# An antibody against an acidic patch of a killer protein

The surface this antibody covers is made mostly of loops rich in aspartate and glutamate, bordered by a few helix and strand residues. It belongs to the plasmid maintenance system killer protein from Coriobacteriia, and the sequence shown may be one domain of it. All structures and binding outcomes here come from computation, not from measurement.

Target sequence: MDIEYANNAMKKVLEDPRLIARKHGDIAKTLTRRMSDLRVASNLSEITHLPPPRRHKLTGNLEGCWGIDVSRNKRLVIRPIGDYDQEDLSTITAIRIEDITDYHER

Starting antibody Fv: VH: QVQLVQSGAEVKKPGASVKVSCKASGYDIKQLLLHWVRQAPGQGLEWMGRILLWAGVTKYAPRLQDRVTMTRDTSTSTVYMELSSLRSEDTAVYYCARIPLSPGAYWGQGTTVTVSS VL: DVVMTQSPLSLPVTLGQPASISCKSSQSLLSDAGKNLLNWFQQRPGQSPRRLIYWASNRDSGVPDRFSGSGSGTDFTLKISRVEAEDVGVYYCMQQVTWPSTFGQGTRLEIK

Computed backbone of the complex, before any changes:
């Protein structure tokens, strides 16, 4: 998928496995794998809702976003960008990484 | 800014096929989803389906799914709608349109297709 | 399919007066994202449709502020605060919440 980032600092870290290891320590291996899977996938339907990575819709102040598990306690928060059919995940071909958050912050 | 320019008017006999083109410009083709909508003379709007230009992913209205095919050519930024086994009730203006979940909807100029014996 | 029902189907209005068009859906248009996926289109005589409103209440680019949309769930309204001569045409609501997308029958607005 085409991937944008909420800010340049996040882009620099998440595009470099060595910086992921340095900044995210305990989740670094999983986070590196999730970023690779997102880059390789043609669309969001290729990211399974089954654990792992458990792609899921978010609610509240994160409505319109999706969560992707990176640990038991943490997830990537992603937002679809561009034109898409909200009923058809295969039309979501571009995303923005908004944050990495704890599950209790849903 | 997106512009949608459609092919010219067509006259067809019953049982033939028609293929209408819609060329898009002024946009990121990787993020463009286009709808096809038709309007019979003096009638309302009927949604026919939609296509994601870059990936070619389609979805069709159930009433038309056996007769409609939507394709694209990414090198010319063009989508196509083909309707087969034409009947007189297929006489309509056929529109391509961008109808995003964000600001900036607009419609092509329309293509008149007349089906007559 | 979601049935979209507009009323009135014919709406004669005096210039400068308000106009109101109702659109009712056979099911809720509230998406999982918490937005009502309801559009309003205007089609002037001999022209392509033009979107006025998206998400039930948001004006699209370049749409005058005399056009406003309201409603939630299944009941929606398009209002024109002061009708102008250029507002003559047919108005359609459209849902994008579920496949297939569907339109209302249209409301013909005319100046009396």
């Amino acid at each position: 998928m085409d991937i944008e980032y909420a800010n340049n600092a996040m882009k620099k870290v998440l595009e470099d496995p060595r910086l992921i290891a340095r900044k995210h320590g305990d989740i670094a291996k999983t986070l590196t794998r999730r970023m690779s899977d997102l880059r390789v996938a043609s669309n969001l339907s290729e990211i399974t809702h089954l654990p792992p990575p458990r792609r899921h819709k978010l609610t509240g102040n994160l409505e319109g976003c999706w969560g992707i598990d990176v640990s038991r306690n943490k997830r990537l928060v992603i937002r679809p960008i561009g034109d898409y059919d909200q009923e058809d995940l295969s039309t979501i071909t571009a995303i923005r990484i908004e944050d990495i958050t704890d599950y209790h912050e849903r | 800014q997106v512009q949608l320019v459609q092919s010219g008017a067509e006259v067809k006999k019953p049982g033939a096929s028609v293929k209408v083109s819609c060329k898009a410009s002024g946009y990121d083709i990787k993020q463009l989803l286009l709808h096809w909508v038709r309007q019979a003379p003096g009638q309302g709007l009927e949604w026919m389906g939609r296509i994601l230009l870059w990936a070619g992913v389609t979805k069709y209205a159930p009433r038309l799914q056996d007769r409609v095919t939507m394709t694209r050519d990414t090198s010319t930024s063009t989508v196509y709608m083909e309707l087969s086994s034409l009947r007189s009730e297929d006489t309509a203006v056929y529109y391509c349109a961008r109808i995003p979940l964000s600001p900036g909807a607009y419609w092509g100029q329309g293509t008149t297709v007349t089906v007559s014996s | 399919d979601v049935v979209m029902t507009q009323s009135p189907l014919s709406l004669p209005v005096t210039l400068g007066q308000p106009a109101s068009i109702s659109c009712k859906s056979s099911q809720s248009l509230l998406s999982d994202a918490g937005k009502n996926l309801l559009n309003w289109f205007q089609q002037r005589p001999g022209q392509s449709p033009r979107r006025l409103i998206y998400w039930a209440s948001n004006r699209d680019s370049g749409v005058p502020d005399r056009f406003s949309g309201s409603g939630s769930g299944t009941d929606f309204t398009l209002k024109i605060s002061r009708v102008e001569a250029e507002d003559v045409g047919v108005y359609y609501c459209m849902q994008q919440v579920t496949w297939p997308s569907t339109f209302g029958q249209g409301t013909r607005l005319e100046i009396k």

Antibody residues carry the prefix H: for the heavy chain or L: for the light chain, and target residues have no prefix. Numbering is sequential along each chain. Each candidate is made from, and compared with, the incumbent, the best design so far.

## 1. What does H:R98K do?

Predicted binding is reduced. In the incumbent, H:R98 of CDR-H3 lies against target D83 and forms a salt bridge with it. The lysine candidate cannot be placed reliably on the target, so its contacts are unknown.

Lysine keeps the positive charge, which suggests that charge alone is insufficient. Arginine's flat guanidinium group may meet the carboxylate with a reach and geometry that lysine lacks. The starting design stays.

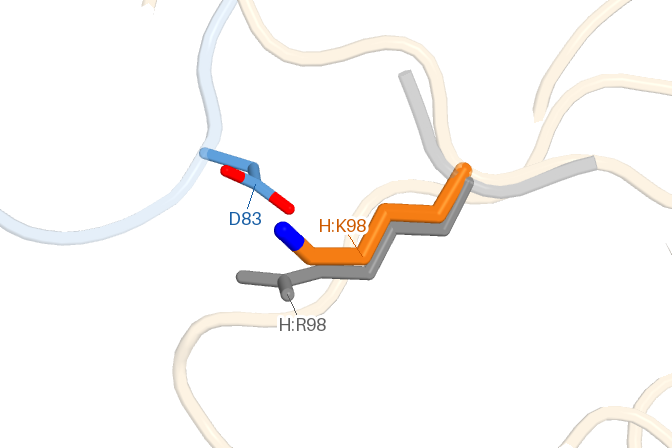
H:R98K is shown with the old side chain in gray, the new one in orange and target D83 in blue. In every panel, a dashed line is a polar contact in that particular model; the text goes by what most predictions agree on, which may be fewer bonds.

## 2. How does L:L37V/L:T98S fare?

The pair leaves predicted binding about the same and is not kept. In CDR-L1, L:L37 rests against target Q86, which the shorter valine only grazes. In CDR-L3, threonine and serine at L:98 both have marginal contact with target E87. Some loss of packing at Q86 appears tolerable.

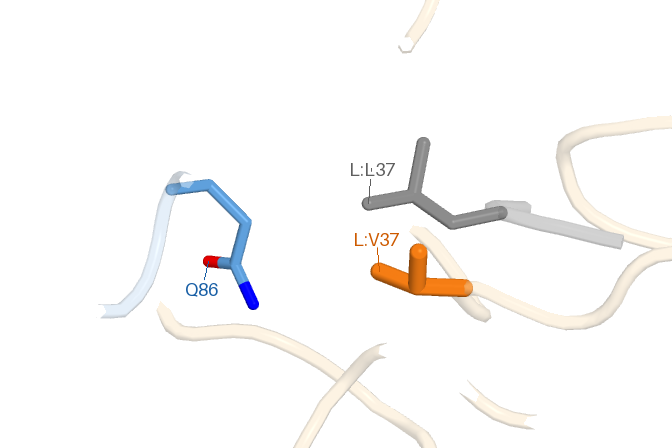
L:L37V is shown beside target Q86.

## 3. What happens with L:T98S alone?

Predicted binding is essentially unchanged. Serine keeps the hydroxyl, drops a methyl group and, like threonine, only brushes target E87. Elsewhere, the salt bridge between L:D32 and target K57 disappears, hinting that this pairing contributes little. The incumbent stays.

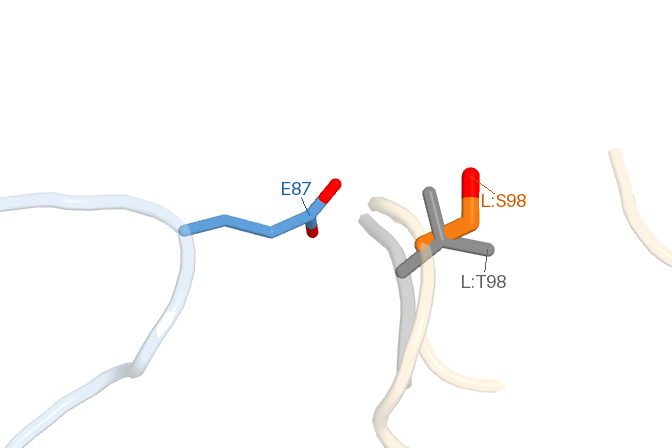
L:T98S is shown with target E87.

## 4. What is the effect of L:L37F?

There is little difference in predicted binding, and leucine stays. Phenylalanine lies against target Q86 just as leucine does, while a hydrogen bond from the L:G34 backbone to target E63 is lost. Together with candidate 2, this suggests that the position accepts hydrophobic side chains of several sizes.

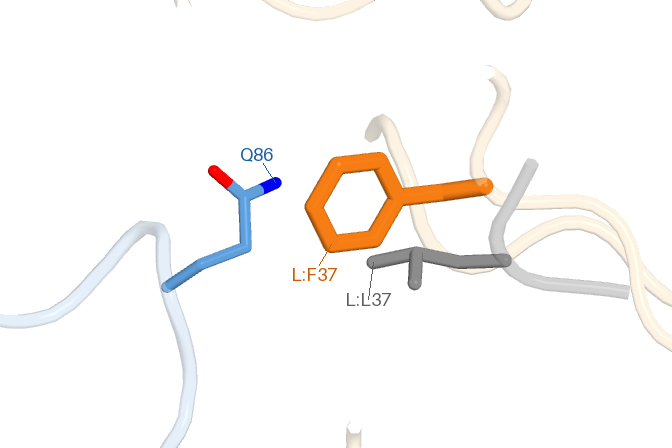
L:L37F appears next to target Q86.

## 5. How does H:L52T/H:R98N compare?

This pair reduces predicted binding and is dropped. In the incumbent, H:L52 of CDR-H2 sits against target T91, and H:R98 pairs with target D83. No dependable model of the new complex emerges.

Asparagine cannot form a salt bridge, and threonine offers less hydrophobic surface than leucine. Either loss could matter, and this candidate does not separate them.

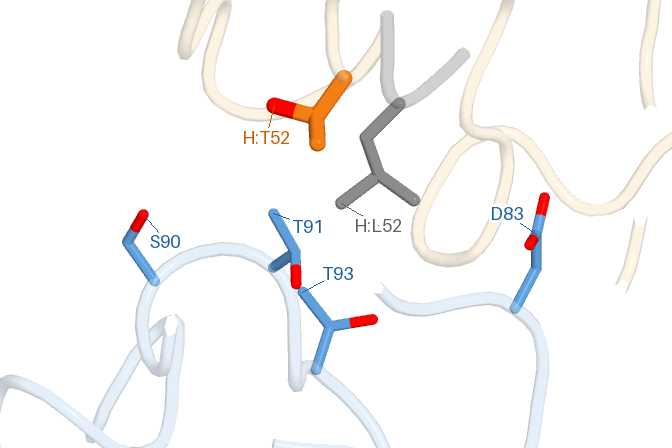
H:L52T is shown among target D83, S90, T91 and T93.

## 6. What follows from H:V57Q?

Predicted binding holds roughly steady. Valine at this CDR-H2 position skims target D88, S90 and T91. The longer, polar glutamine settles against S90 and hydrogen bonds to both its backbone and side chain.

Elsewhere, H:Q31 gains contact with target I81 and L:K35 forms a salt bridge with target E63, but the L:D32 bridge to K57 and the L:G34 hydrogen bond to E63 vanish. The gains and losses may offset each other. The change is not kept.

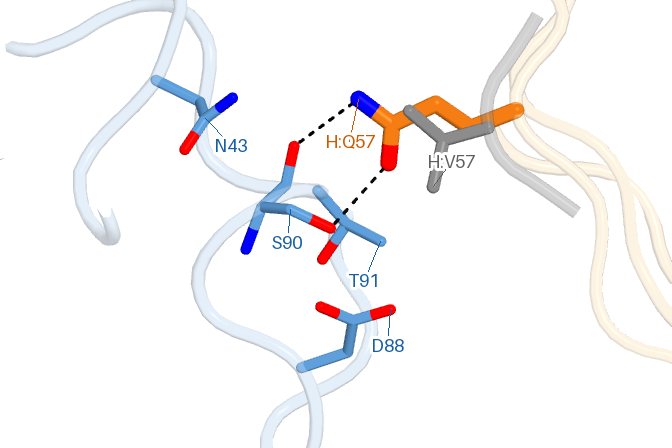
H:V57Q is shown with target N43, D88, S90 and T91.

## 7. What does L:W99S do?

Predicted binding is improved, and this candidate becomes the incumbent. The CDR-L3 residue hydrogen bonds to target E87 through its backbone, whether it is tryptophan or serine. The L:G34 hydrogen bond to target E63 is lost.

These contacts do not explain the gain. Possibly a small polar side chain suits the acidic loop better than a bulky indole ring.

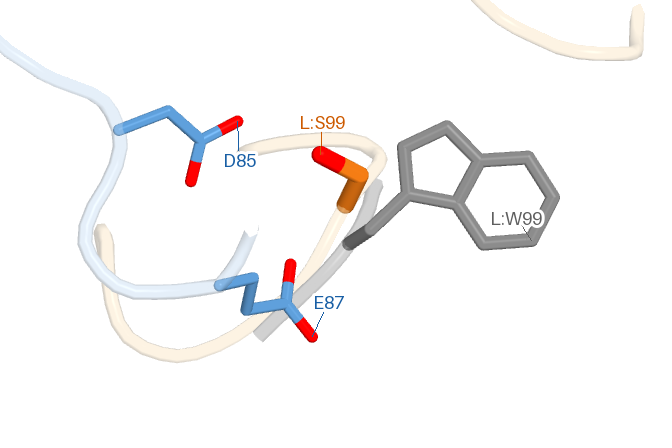
L:W99S appears with target D85 and E87.

## 8. How does L:V97D fare?

With this change, predicted binding is reduced, so valine stays. The backbone hydrogen bond from this CDR-L3 position to target Q86 survives, and L:A33 gains contact with target E63. However, hydrogen bonds from L:T98 to target E87 and from the H:K30 backbone to target T93 are lost. A plausible cause is repulsion between the new carboxylate and the acidic loop.

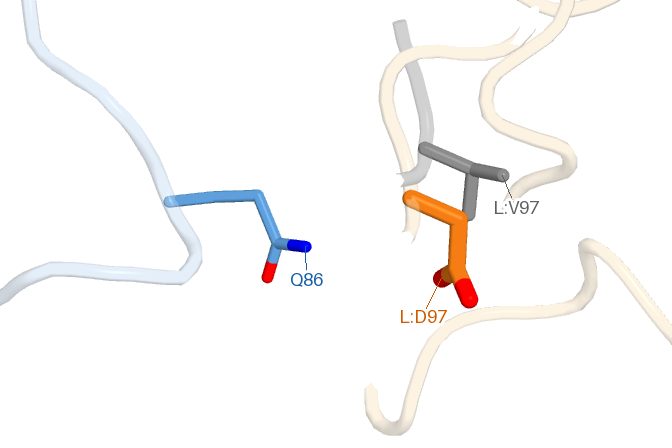
L:V97D is shown beside target Q86.

## 9. What is the effect of L:A33V?

Predicted binding is about unchanged, and the incumbent remains. Alanine in CDR-L1 scarcely reaches target E63 and G64, whereas the larger valine leans on G64. The H:K30 backbone hydrogen bond to target T93 is lost. Added hydrophobic contact here seems to bring no net benefit.

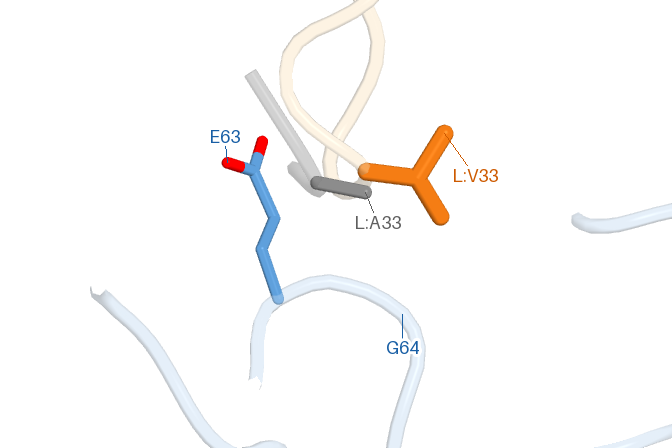
L:A33V is shown with target E63 and G64.

## 10. What happens with H:K30N/L:D32L?

Predicted binding is sharply reduced, and both changes are discarded. In the incumbent, H:K30 of CDR-H1 hydrogen bonds through its backbone to target T93, and L:D32 of CDR-L1 forms a salt bridge with target K57. The candidate's placement is too uncertain to assign contacts.

Leucine cannot keep that bridge, yet candidates 3 and 6 lose it without evident cost. Removing a positive charge near an acidic surface, or putting a hydrophobic group beside K57, may matter more. Neither change can be singled out.

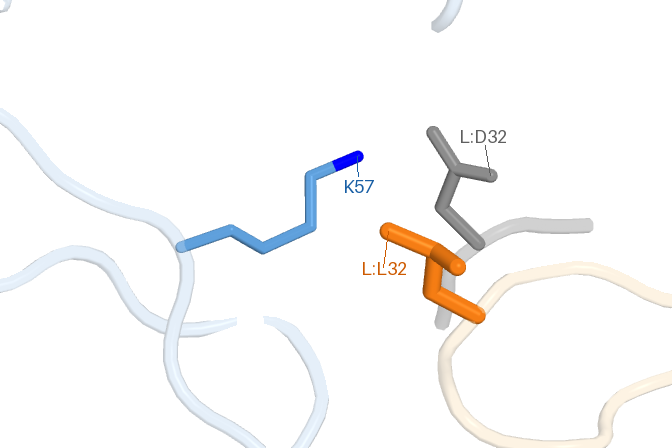
L:D32L is shown near target K57, with the candidate laid onto the earlier design's pose.

## 11. How does H:Q31Y/L:A33N compare?

The pair improves predicted binding, and both changes join L:W99S in the incumbent. In CDR-H1, H:Q31 contacts target G82 and A94. Tyrosine instead lies against D2, I81 and A94 and hydrogen bonds to D2, preserving the backbone-to-backbone hydrogen bond with D83. Neighboring H:K30 trades its hydrogen bond to target T93 for a salt bridge with D2.

At L:33, asparagine makes fuller contact with target E63 than alanine does. Tyrosine's ring and hydroxyl seem suited to their partly nonpolar, partly acidic site, but the gain could come from either change or both.

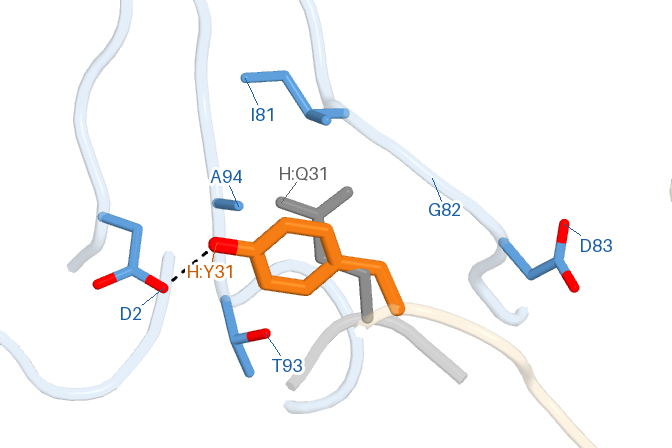
H:Q31Y is shown among target D2, I81, G82, D83, T93 and A94.

## 12. What follows from H:L52I?

The result is reduced predicted binding, so leucine is retained. Both isomers rest against target T91, and the contacts offer no explanation. Isoleucine branches closer to the backbone, which may fit this part of CDR-H2 less well.

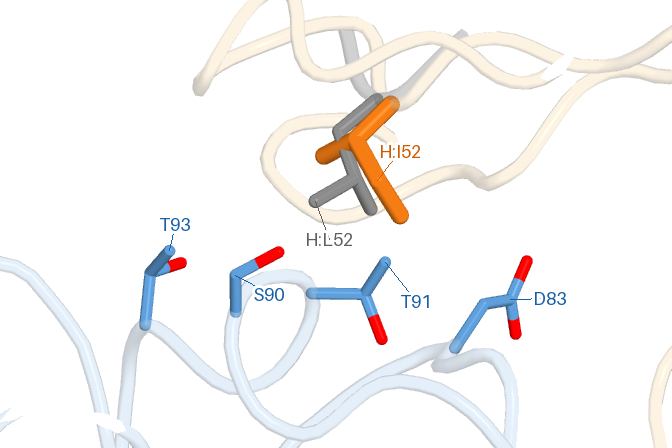
H:L52I appears with target D83, S90, T91 and T93.

## 13. What does H:W54S do?

It improves predicted binding and is carried into the incumbent. Tryptophan at this CDR-H2 position has only a glancing contact with target D2, while serine hydrogen bonds to target T93. A small, well-placed hydroxyl apparently offers more here than a large ring that hardly meets the target.

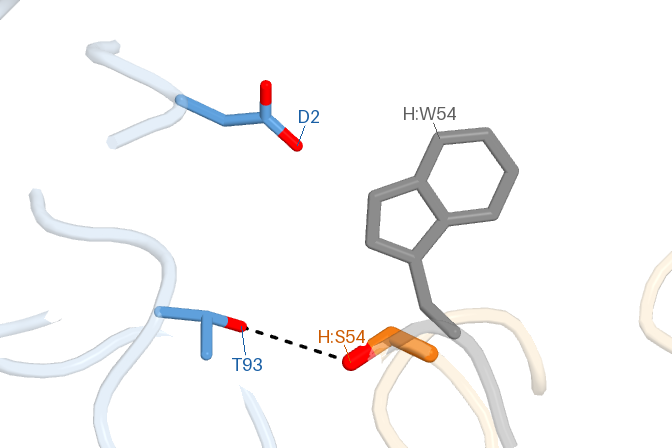
H:W54S is shown with target D2 and T93.

## 14. How does H:L52T/H:R98Y fare?

Predicted binding is greatly reduced, and the incumbent stands. Threonine at H:52 still meets target T91, which H:V57 now contacts too. Tyrosine at H:98 touches target D83 and hydrogen bonds to it, but the salt bridge is gone. So are the hydrogen bonds from H:L33 to D83, H:S54 to T93 and L:V97 to Q86.

This fits the idea that arginine anchors the wider interface, although the threonine may share responsibility.

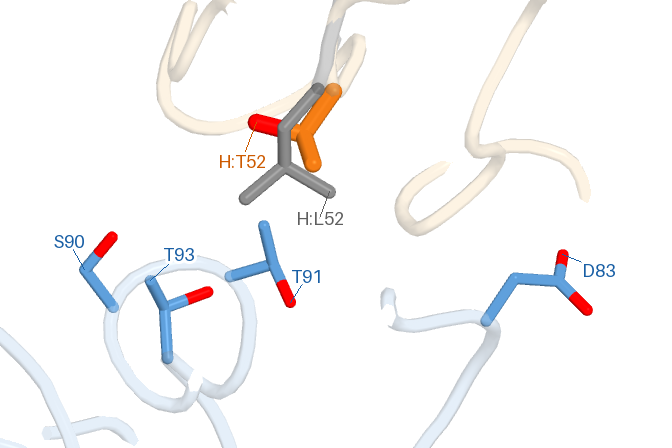
H:L52T is shown near target D83, S90, T91 and T93.

## 15. What happens with H:L32Y/L:L37A?

Predicted binding is reduced, and neither change is kept. In CDR-H1, H:L32 only grazes target D83, whereas tyrosine presses against G82 and D83. Alanine at L:37 gives up leucine's contact with target Q86 and finds no lasting replacement.

H:L33 gains contact with target T91, H:P100 meets D83, and L:K35 forms a salt bridge with E63. Yet D83 loses its packing and salt bridge with H:R98, along with its hydrogen bond from the H:L33 backbone. The tyrosine may crowd out these partners, though the alanine could also contribute.

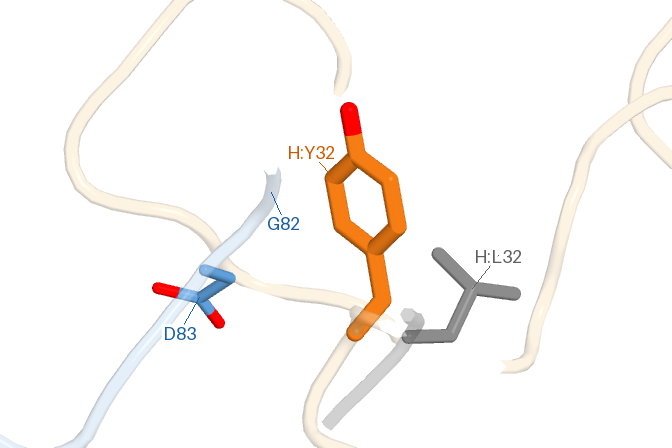
H:L32Y appears beside target G82 and D83.

## The resulting design

The best design in the series carries H:Q31Y/H:W54S/L:A33N/L:W99S. Its predicted binding is greatly improved over the start, and its interface is modelled with moderate confidence.

Final antibody Fv: VH: QVQLVQSGAEVKKPGASVKVSCKASGYDIKYLLLHWVRQAPGQGLEWMGRILLSAGVTKYAPRLQDRVTMTRDTSTSTVYMELSSLRSEDTAVYYCARIPLSPGAYWGQGTTVTVSS VL: DVVMTQSPLSLPVTLGQPASISCKSSQSLLSDNGKNLLNWFQQRPGQSPRRLIYWASNRDSGVPDRFSGSGSGTDFTLKISRVEAEDVGVYYCMQQVTSPSTFGQGTRLEIK

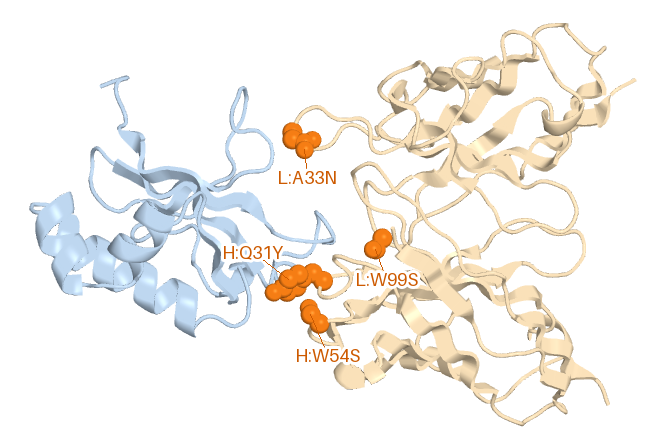
The whole final complex is shown with the target in pale blue, the antibody in pale orange and the side chains that differ from the start as orange spheres.

## What this target wants from a binder

The predictions favor positive charges facing the target's aspartates: H:R98 at D83, H:R50 at D85 and D88, and H:K30 at D2. The evidence is clearest for arginine at H:98, where even lysine falls short, while the role of H:R50 rests on modelled contacts alone. Backbone hydrogen bonds from H:31, H:33, L:97 and L:99 hold the loop from D83 to E87.

Around this core, the predictions favor leucine at H:52 against T91 and serine over tryptophan at H:54 and L:99. Tyrosine at H:31 and asparagine at L:33 are supported as a pair. There is more latitude at H:57 and L:98, and among valine, leucine and phenylalanine at L:37.

They argue against replacing H:R98, putting isoleucine at H:52 or placing aspartate at L:97, and against the pairs H:K30N/L:D32L and H:L32Y/L:L37A. Extra contacts are not expected to help if they come at the cost of the interactions around D83.